Biochemist: The target is an AMP-dependent synthetase and ligase from the Terrabacteria group, possibly just one domain.

Target sequence: MLSPSRNVSRLLTDTASRHPERTAIVFGDDRITYAALDAAANRVANLLASRGIQPGDKVALSCPNVPHFSSVYFGILKAGAAVVPLNVLLRSGEIAYHLADSDAKAYFAFEGTPELAIAQAAWEGFRATDGCTEFFLIESGGAAGAGHRSRTRRPSPSSP

Starting nanobody, numbered sequentially along its chain: QVQLQESGGGSVQAGGSLKLSCAASGRTFSIRSMGWFRQAPGQDREFVATITSDGSTRYADSVKGRFTISRDNAKNTGYLQMNSLKPEDTAVYYCAASRFYELRSEDEVDYWGQGTQVTVSS

In silico complex, binder last:
Amino acid sequence: MLSPSRNVSRLLTDTASRHPERTAIVFGDDRITYAALDAAANRVANLLASRGIQPGDKVALSCPNVPHFSSVYFGILKAGAAVVPLNVLLRSGEIAYHLADSDAKAYFAFEGTPELAIAQAAWEGFRATDGCTEFFLIESGGAAGAGHRSRTRRPSPSSP
Amino acid sequence: QVQLQESGGGSVQAGGSLKLSCAASGRTFSIRSMGWFRQAPGQDREFVATITSDGSTRYADSVKGRFTISRDNAKNTGYLQMNSLKPEDTAVYYCAASRFYELRSEDEVDYWGQGTQVTVSS
């Protein structure tokens, strides 16, 4: 029997396989296909595995309702982990409490804006806990299906 | 959303010193790990040093004891102090920044600088 997290993530995988070109998310003028969403979620799952996150672990997520939320959410589920959603308005002490109480092993936080310092509050909460050992920023911009940039081995001056 | 610009490269004789700077833009520099990598002609790019946002450091064995990485989060700037330079330190040096708290490998780098040339003559 697959975990509940992996059962839910298979809905995305199956739909992306059957209907890769169809739109999964509309956000403003952007459309993100099922293929793009699935690929971004796979990259998140692979990241978590590379950092030692195991099925059954909990991963916290502070992210507003933007397309990156879906990529990270499904990536956590693909890793067999449970999502611990944290309100983006929480202060650092509340974040530290919830990270400790949930026994979250990793924490994704959206970078925020000048008016709402989501990442700063998340960082402060993260550093105040012992059990949560991985912290990842979710960056705004670009196609939302690419929740993180492709990695590059090329030198930056020669990579326009 | 982060732009990185290196400065401080140049030519020195073996045994000399240089200090590289990396000026960063962006609201989240203070919570990102950063690092320095280098690439000599005909070689793969290699790790030099990394520093977490709160100051923990790690160095390649080839530079340990000679190089010191540091950062000033208030100025959005990272530094690499390079002492006792050797001809084999000749390379283009790249500043790097990551979304991760701890930068463990090149493939975790999200942003690269343009690079600055360091040349150490014997």

Structural biologist: Every structure and effect here is predicted, and none rests on binding measurements.

Biochemist: What happens with tyrosine in place of Arg104 and phenylalanine in place of Tyr111, in the binder's CDR3?

Structural biologist: Arg104 forms a salt bridge with target Glu134 and lies against the like-charged Arg51, while Tyr111 hydrogen-bonds to target Glu139. The candidate ranks lower than the starting design, which remains our reference, the best so far. No reliable pose emerges, but losing both polar links is a plausible cause.

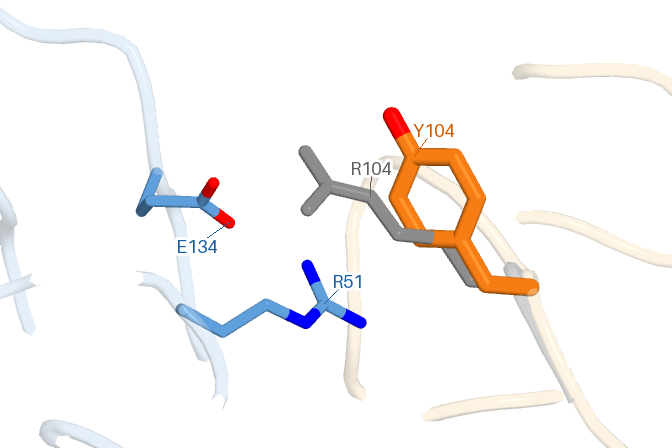
Tyrosine (orange) in place of Arg104 (gray), with target Arg51 and Glu134 (blue). The close-ups each come from a single predicted structure, whose polar contacts are dashed; only those that persist from model to model count as bonds in the text.

Biochemist: And tyrosine in place of Arg27, in CDR1?

Structural biologist: Arg27 rests on the target's Thr113 and Pro114 and hydrogen-bonds to the Gly112 backbone in that loop. Predicted affinity decreases. The binder's placement is uncertain, and so is the reason.

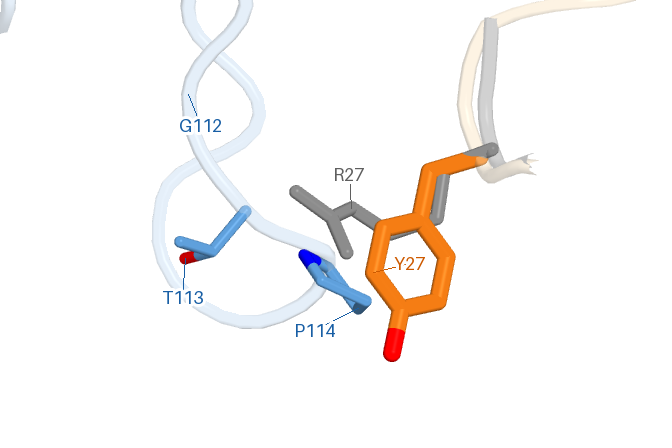
Tyrosine in place of Arg27, with target Gly112, Thr113 and Pro114.

Biochemist: What about phenylalanine in place of Arg27, with threonine in place of Ser53 in CDR2?

Structural biologist: Arg27 meets that same loop, and Ser53 touches Trp123 on a target helix. The pair is predicted to diminish binding. Without a dependable pose, the cause stays open.

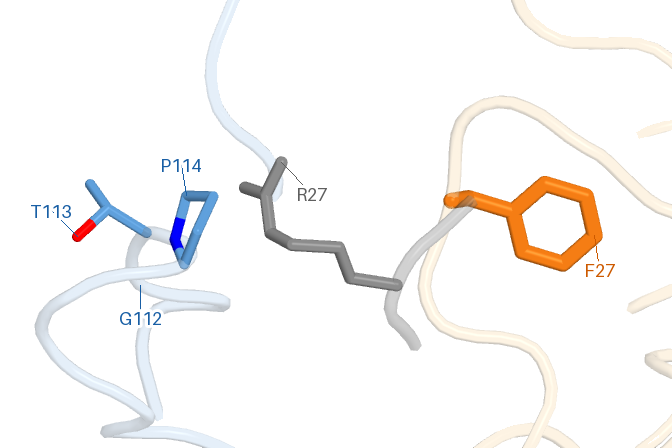
Phenylalanine in place of Arg27, with target Gly112, Thr113 and Pro114.

Biochemist: And histidine in place of Arg27, against that loop?

Structural biologist: This ranks higher and becomes the reference. His27 keeps target Thr113 and Pro114 and adds Glu111, to which binder Thr28 now hydrogen-bonds, although some contacts elsewhere disappear. A compact, polar ring may suit this loop better than arginine or the larger aromatics.

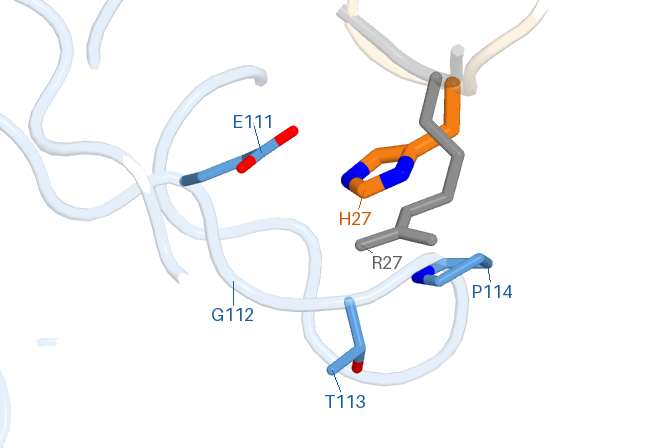
Histidine in place of Arg27, with target Glu111 through Pro114.

Biochemist: In CDR3, what of serine in place of Arg99 and phenylalanine in place of Asp110?

Structural biologist: Arg99 touches target Leu137 and Glu139 but sits near the target's positive Arg149 and Arg151. Asp110 pairs with those arginines but lies near the negative Glu139. The candidate is predicted to boost binding greatly, and both replacements carry forward.

In a shifted pose, Ser99 hydrogen-bonds to Glu139 and pairs backbones with Leu137, while Phe110 lies against Glu139. Binder Tyr101 also regains a backbone bond to target Phe135. Relief of both charge repulsions probably helps, though the credit cannot be divided.

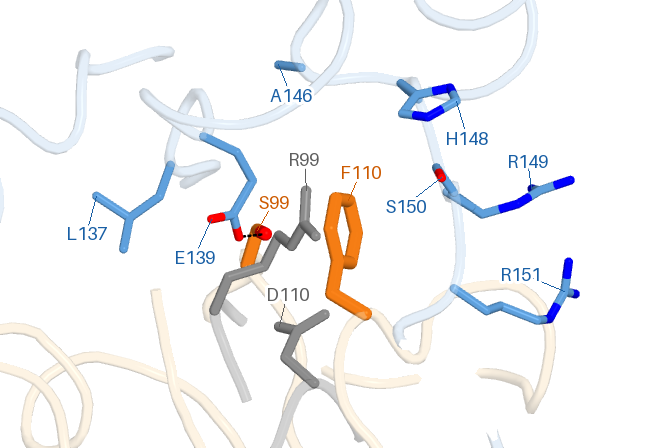
Serine in place of Arg99 and phenylalanine in place of Asp110, with target Leu137, Glu139, Arg149 and Arg151.

Biochemist: How about leucine in place of Arg104 and aspartate in place of Phe110?

Structural biologist: Arg104 bridges to target Glu134, and Phe110 covers target Glu139. Predicted affinity decreases sharply. The pose shifts, and neither new residue holds a steady contact. The lost salt bridge and an acid returning near Glu139 could both contribute.

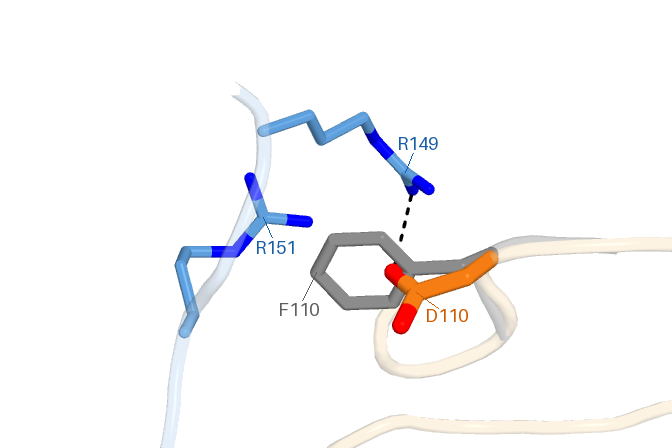
Aspartate in place of Phe110, with target Arg149 and Arg151.

Biochemist: And serine in place of Asp54, with arginine in place of Ser99?

Structural biologist: In the reference, CDR2's Asp54 touches target Trp123, and Ser99 bonds to target Leu137 and Glu139. This ranks far lower. In a shifted pose, Ser54 has no stable partner, while Arg99 keeps the backbone bond but loses the hydrogen bond to Glu139. Small size may matter more at 99 than an opposite charge.

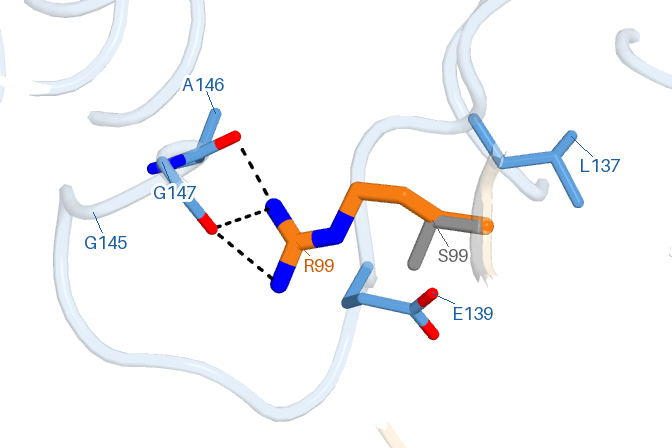
Arginine in place of Ser99, with target Leu137 and Glu139.

Biochemist: What does leucine in place of Ser99 do alone, beside those same two target residues?

Structural biologist: It is predicted to be very damaging, with no trustworthy pose. Leucine is bulkier and has no hydroxyl for target Glu139, which supports a preference for something small and polar.

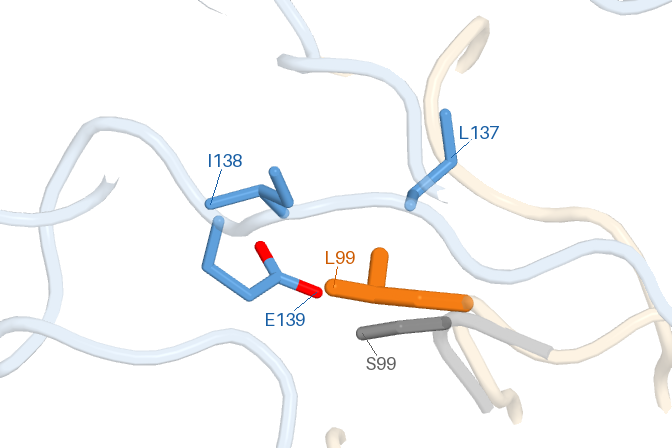
Leucine in place of Ser99, with target Leu137, Ile138 and Glu139.

Biochemist: What about valine in place of Thr28 and arginine in place of Ser53?

Structural biologist: Thr28 hydrogen-bonds to target Glu111, and Ser53 sits against target Trp123. The candidate ranks much lower. The binder adopts a different pose, where neither new residue makes lasting contact. Valine lacks threonine's hydroxyl and arginine may crowd the tryptophan, so either could be responsible.

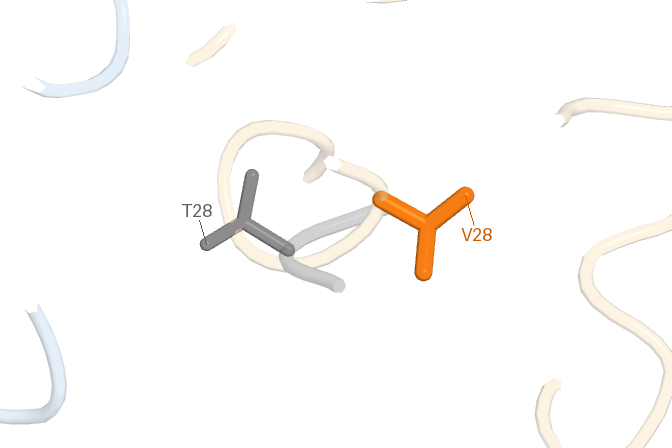
Valine in place of Thr28, with no target residue close enough to draw.

Biochemist: And tyrosine in place of Phe100, with glutamine in place of Glu102, in CDR3?

Structural biologist: Phe100 nestles against target Leu47 and Phe136. Glu102 bonds through its backbone to target Arg51, but its charge lies near target Glu134. The pair is predicted to be advantageous and gives the new reference.

Tyr100 keeps the hydrophobic contacts, adds target His148 and hydrogen-bonds to the backbone of target Ala146. Gln102 retains its backbone bond without the charge. The added hydroxyl, the eased repulsion or both may account for the gain.

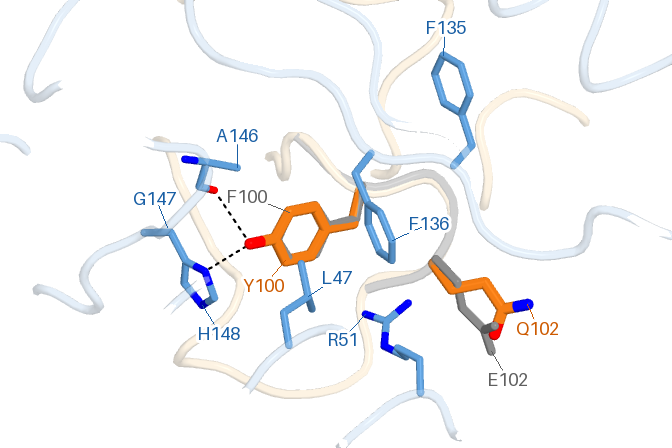
Tyrosine in place of Phe100 and glutamine in place of Glu102, with target Leu47, Arg51, Phe136, Ala146 and His148.

Biochemist: What follows from aspartate in place of Tyr100 and methionine in place of Asp107?

Structural biologist: Tyr100 has the contacts just described, and Asp107's backbone bonds to target His148. Predicted affinity decreases steeply, and no pose is convincing. A charge beside the hydrophobic Leu47 and Phe136 of the target is a likely cost, though methionine may contribute.

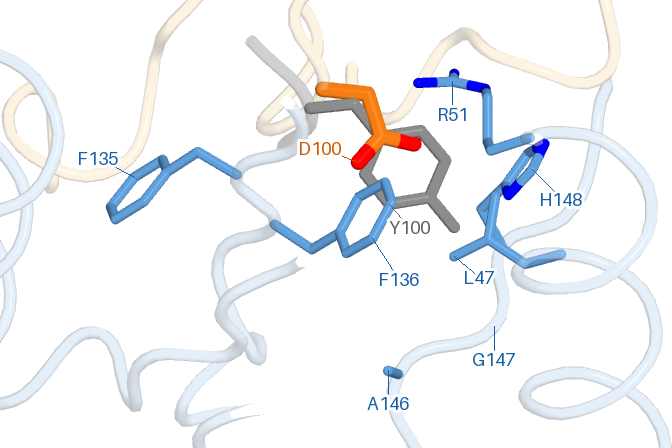
Aspartate in place of Tyr100, with target Leu47, Phe136 and His148.

Biochemist: And arginine in place of Ser30, in CDR1, with serine in place of Val109, in CDR3?

Structural biologist: Ser30 only grazes target Gln120, and Val109 brushes the target loop from His148 to Ser150. The candidate ranks far lower and cannot be placed reliably. Such light contacts do not explain that.

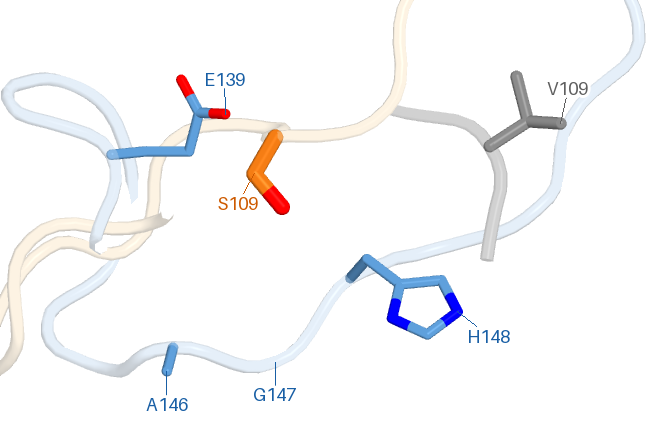
Serine in place of Val109, with target Glu139 and Ala146 through His148.

Biochemist: How about tryptophan in place of Phe110 and glutamate in place of Tyr111?

Structural biologist: Phe110 touches target Glu139 and His148, and Tyr111 hydrogen-bonds to that glutamate. Together the replacements are predicted to diminish binding. Trp110 reaches target Gly142, Arg149 and Ser150, but binder Glu111 finds no steady partner. Trading a hydrogen-bond donor for an acid near Glu139 may outweigh the added contacts.

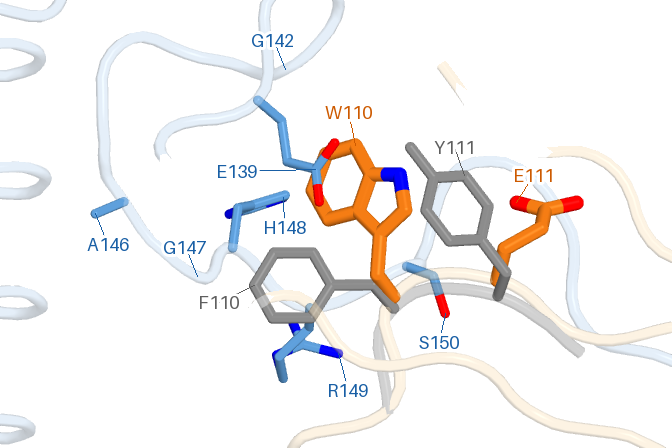
Tryptophan in place of Phe110 and glutamate in place of Tyr111, with target Glu139, Gly142, Arg149 and Ser150.

Biochemist: And leucine in place of Ile31, in CDR1, with isoleucine in place of Tyr100?

Structural biologist: Ile31 fits among target Ala119, Trp123 and Leu137, while Tyr100 spans target Leu47, Phe136, Ala146 and His148. This ranks lower. Leu31 exchanges Leu137 for target Gln120, and Ile100 loses Ala146 and His148. Those losses apparently outweigh a new salt bridge from binder Asp54 to target Arg127.

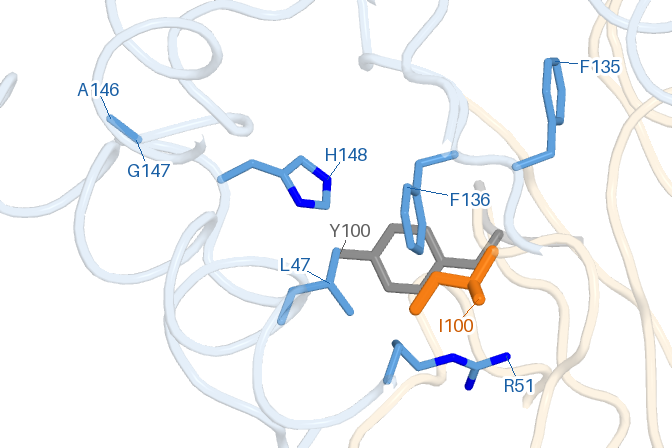
Isoleucine in place of Tyr100, with target Leu47, Phe136, Ala146 and His148.

Biochemist: What of phenylalanine in place of Ser53 and tyrosine in place of Arg104?

Structural biologist: Ser53 meets target Trp123, and Arg104 meets target Arg51 and Glu134. The combination is predicted to be highly damaging. The new rings still touch Trp123 and Arg51 respectively, but the Glu134 salt bridge is gone. Every candidate lacking Arg104 ranks lower, suggesting that the bridge matters, although none changes it alone.

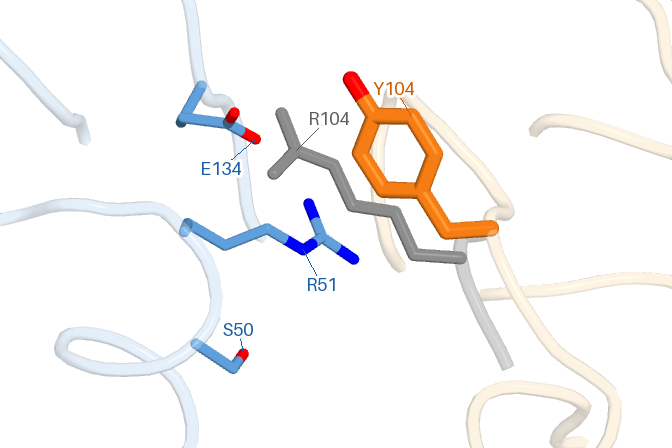
Tyrosine in place of Arg104, with target Ser50, Arg51 and Glu134.

Biochemist: And asparagine in place of Ser30?

Structural biologist: That serine has only glancing contact with target Gln120. Predicted affinity decreases greatly, leaving no credible pose. The contacts offer no explanation, though serine might support the shape of CDR1.

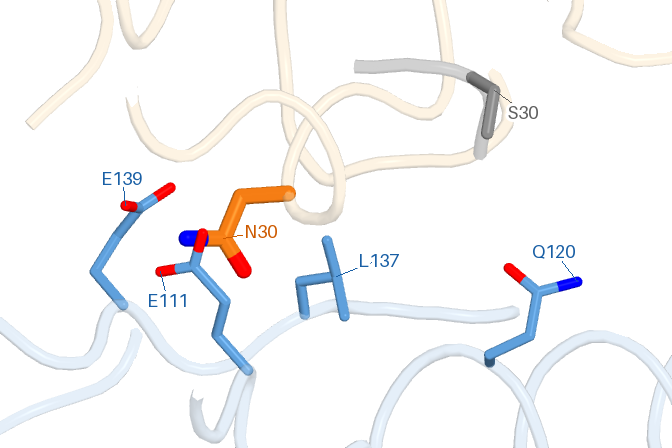
Asparagine in place of Ser30, with target Glu111, Gln120, Leu137 and Glu139.

Biochemist: What about arginine in place of Ile31 and histidine in place of Tyr111?

Structural biologist: Ile31 occupies the hydrophobic patch around target Trp123, and Tyr111 bonds to target Glu139. The candidate ranks much lower, with its pose unresolved. Arginine would bring charge into that patch, and histidine may be too short to reach Glu139.

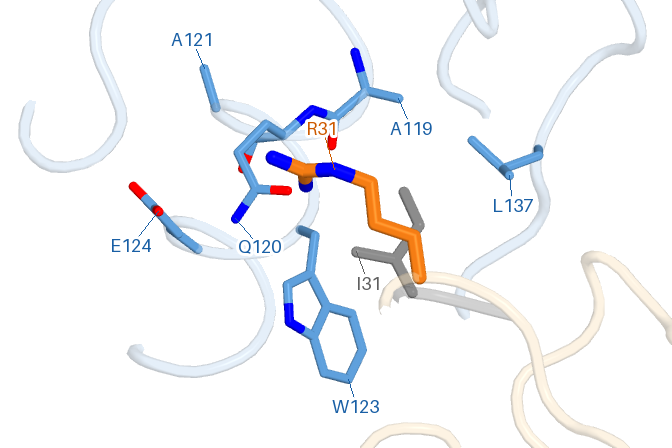
Arginine in place of Ile31, with target Ala119, Trp123 and Leu137.

Biochemist: Which design is best overall?

Structural biologist: The reference carrying His27, Ser99, Tyr100, Gln102 and Phe110. It ranks far higher than the start, and its interface is predicted with confidence.

Its sequence is: QVQLQESGGGSVQAGGSLKLSCAASGHTFSIRSMGWFRQAPGQDREFVATITSDGSTRYADSVKGRFTISRDNAKNTGYLQMNSLKPEDTAVYYCAASSYYQLRSEDEVFYWGQGTQVTVSS

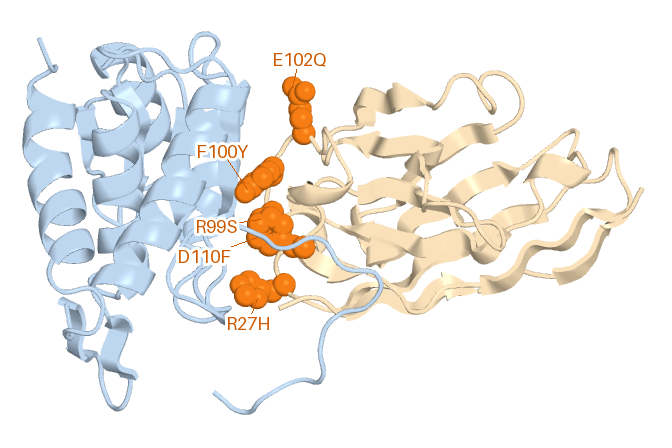
The final complex, with the target pale blue, the binder pale orange and side chains that differ from the start as orange spheres.

Biochemist: So what does this target want from a binder?

Structural biologist: The predictions favor a CDR3 that pairs its backbone with the target strand at Phe135 and Leu137. On the binder, that goes with a small, polar serine at 99, a tyrosine at 100 offering both ring and hydroxyl, and Tyr101 against target Trp123 and Phe126. Neutral residues at 102 and 110 appear to suit the neighboring target glutamates, Glu134 and Glu139, which binder Arg104 and Tyr111 engage through a salt bridge and a hydrogen bond.

In CDR1, they favor histidine at 27, a hydroxyl at 28, serine at 30 and hydrophobic isoleucine at 31, with CDR2's Ser53 and Asp54 kept beside target Trp123.

They disfavor bulk at 30 or 99, charge on the hydrophobic patches facing 31 and 100, and acids beside the target's glutamates. Only positions 27, 30 and 99 have single replacements behind them, so the other preferences are inferences from paired changes and modelled contacts.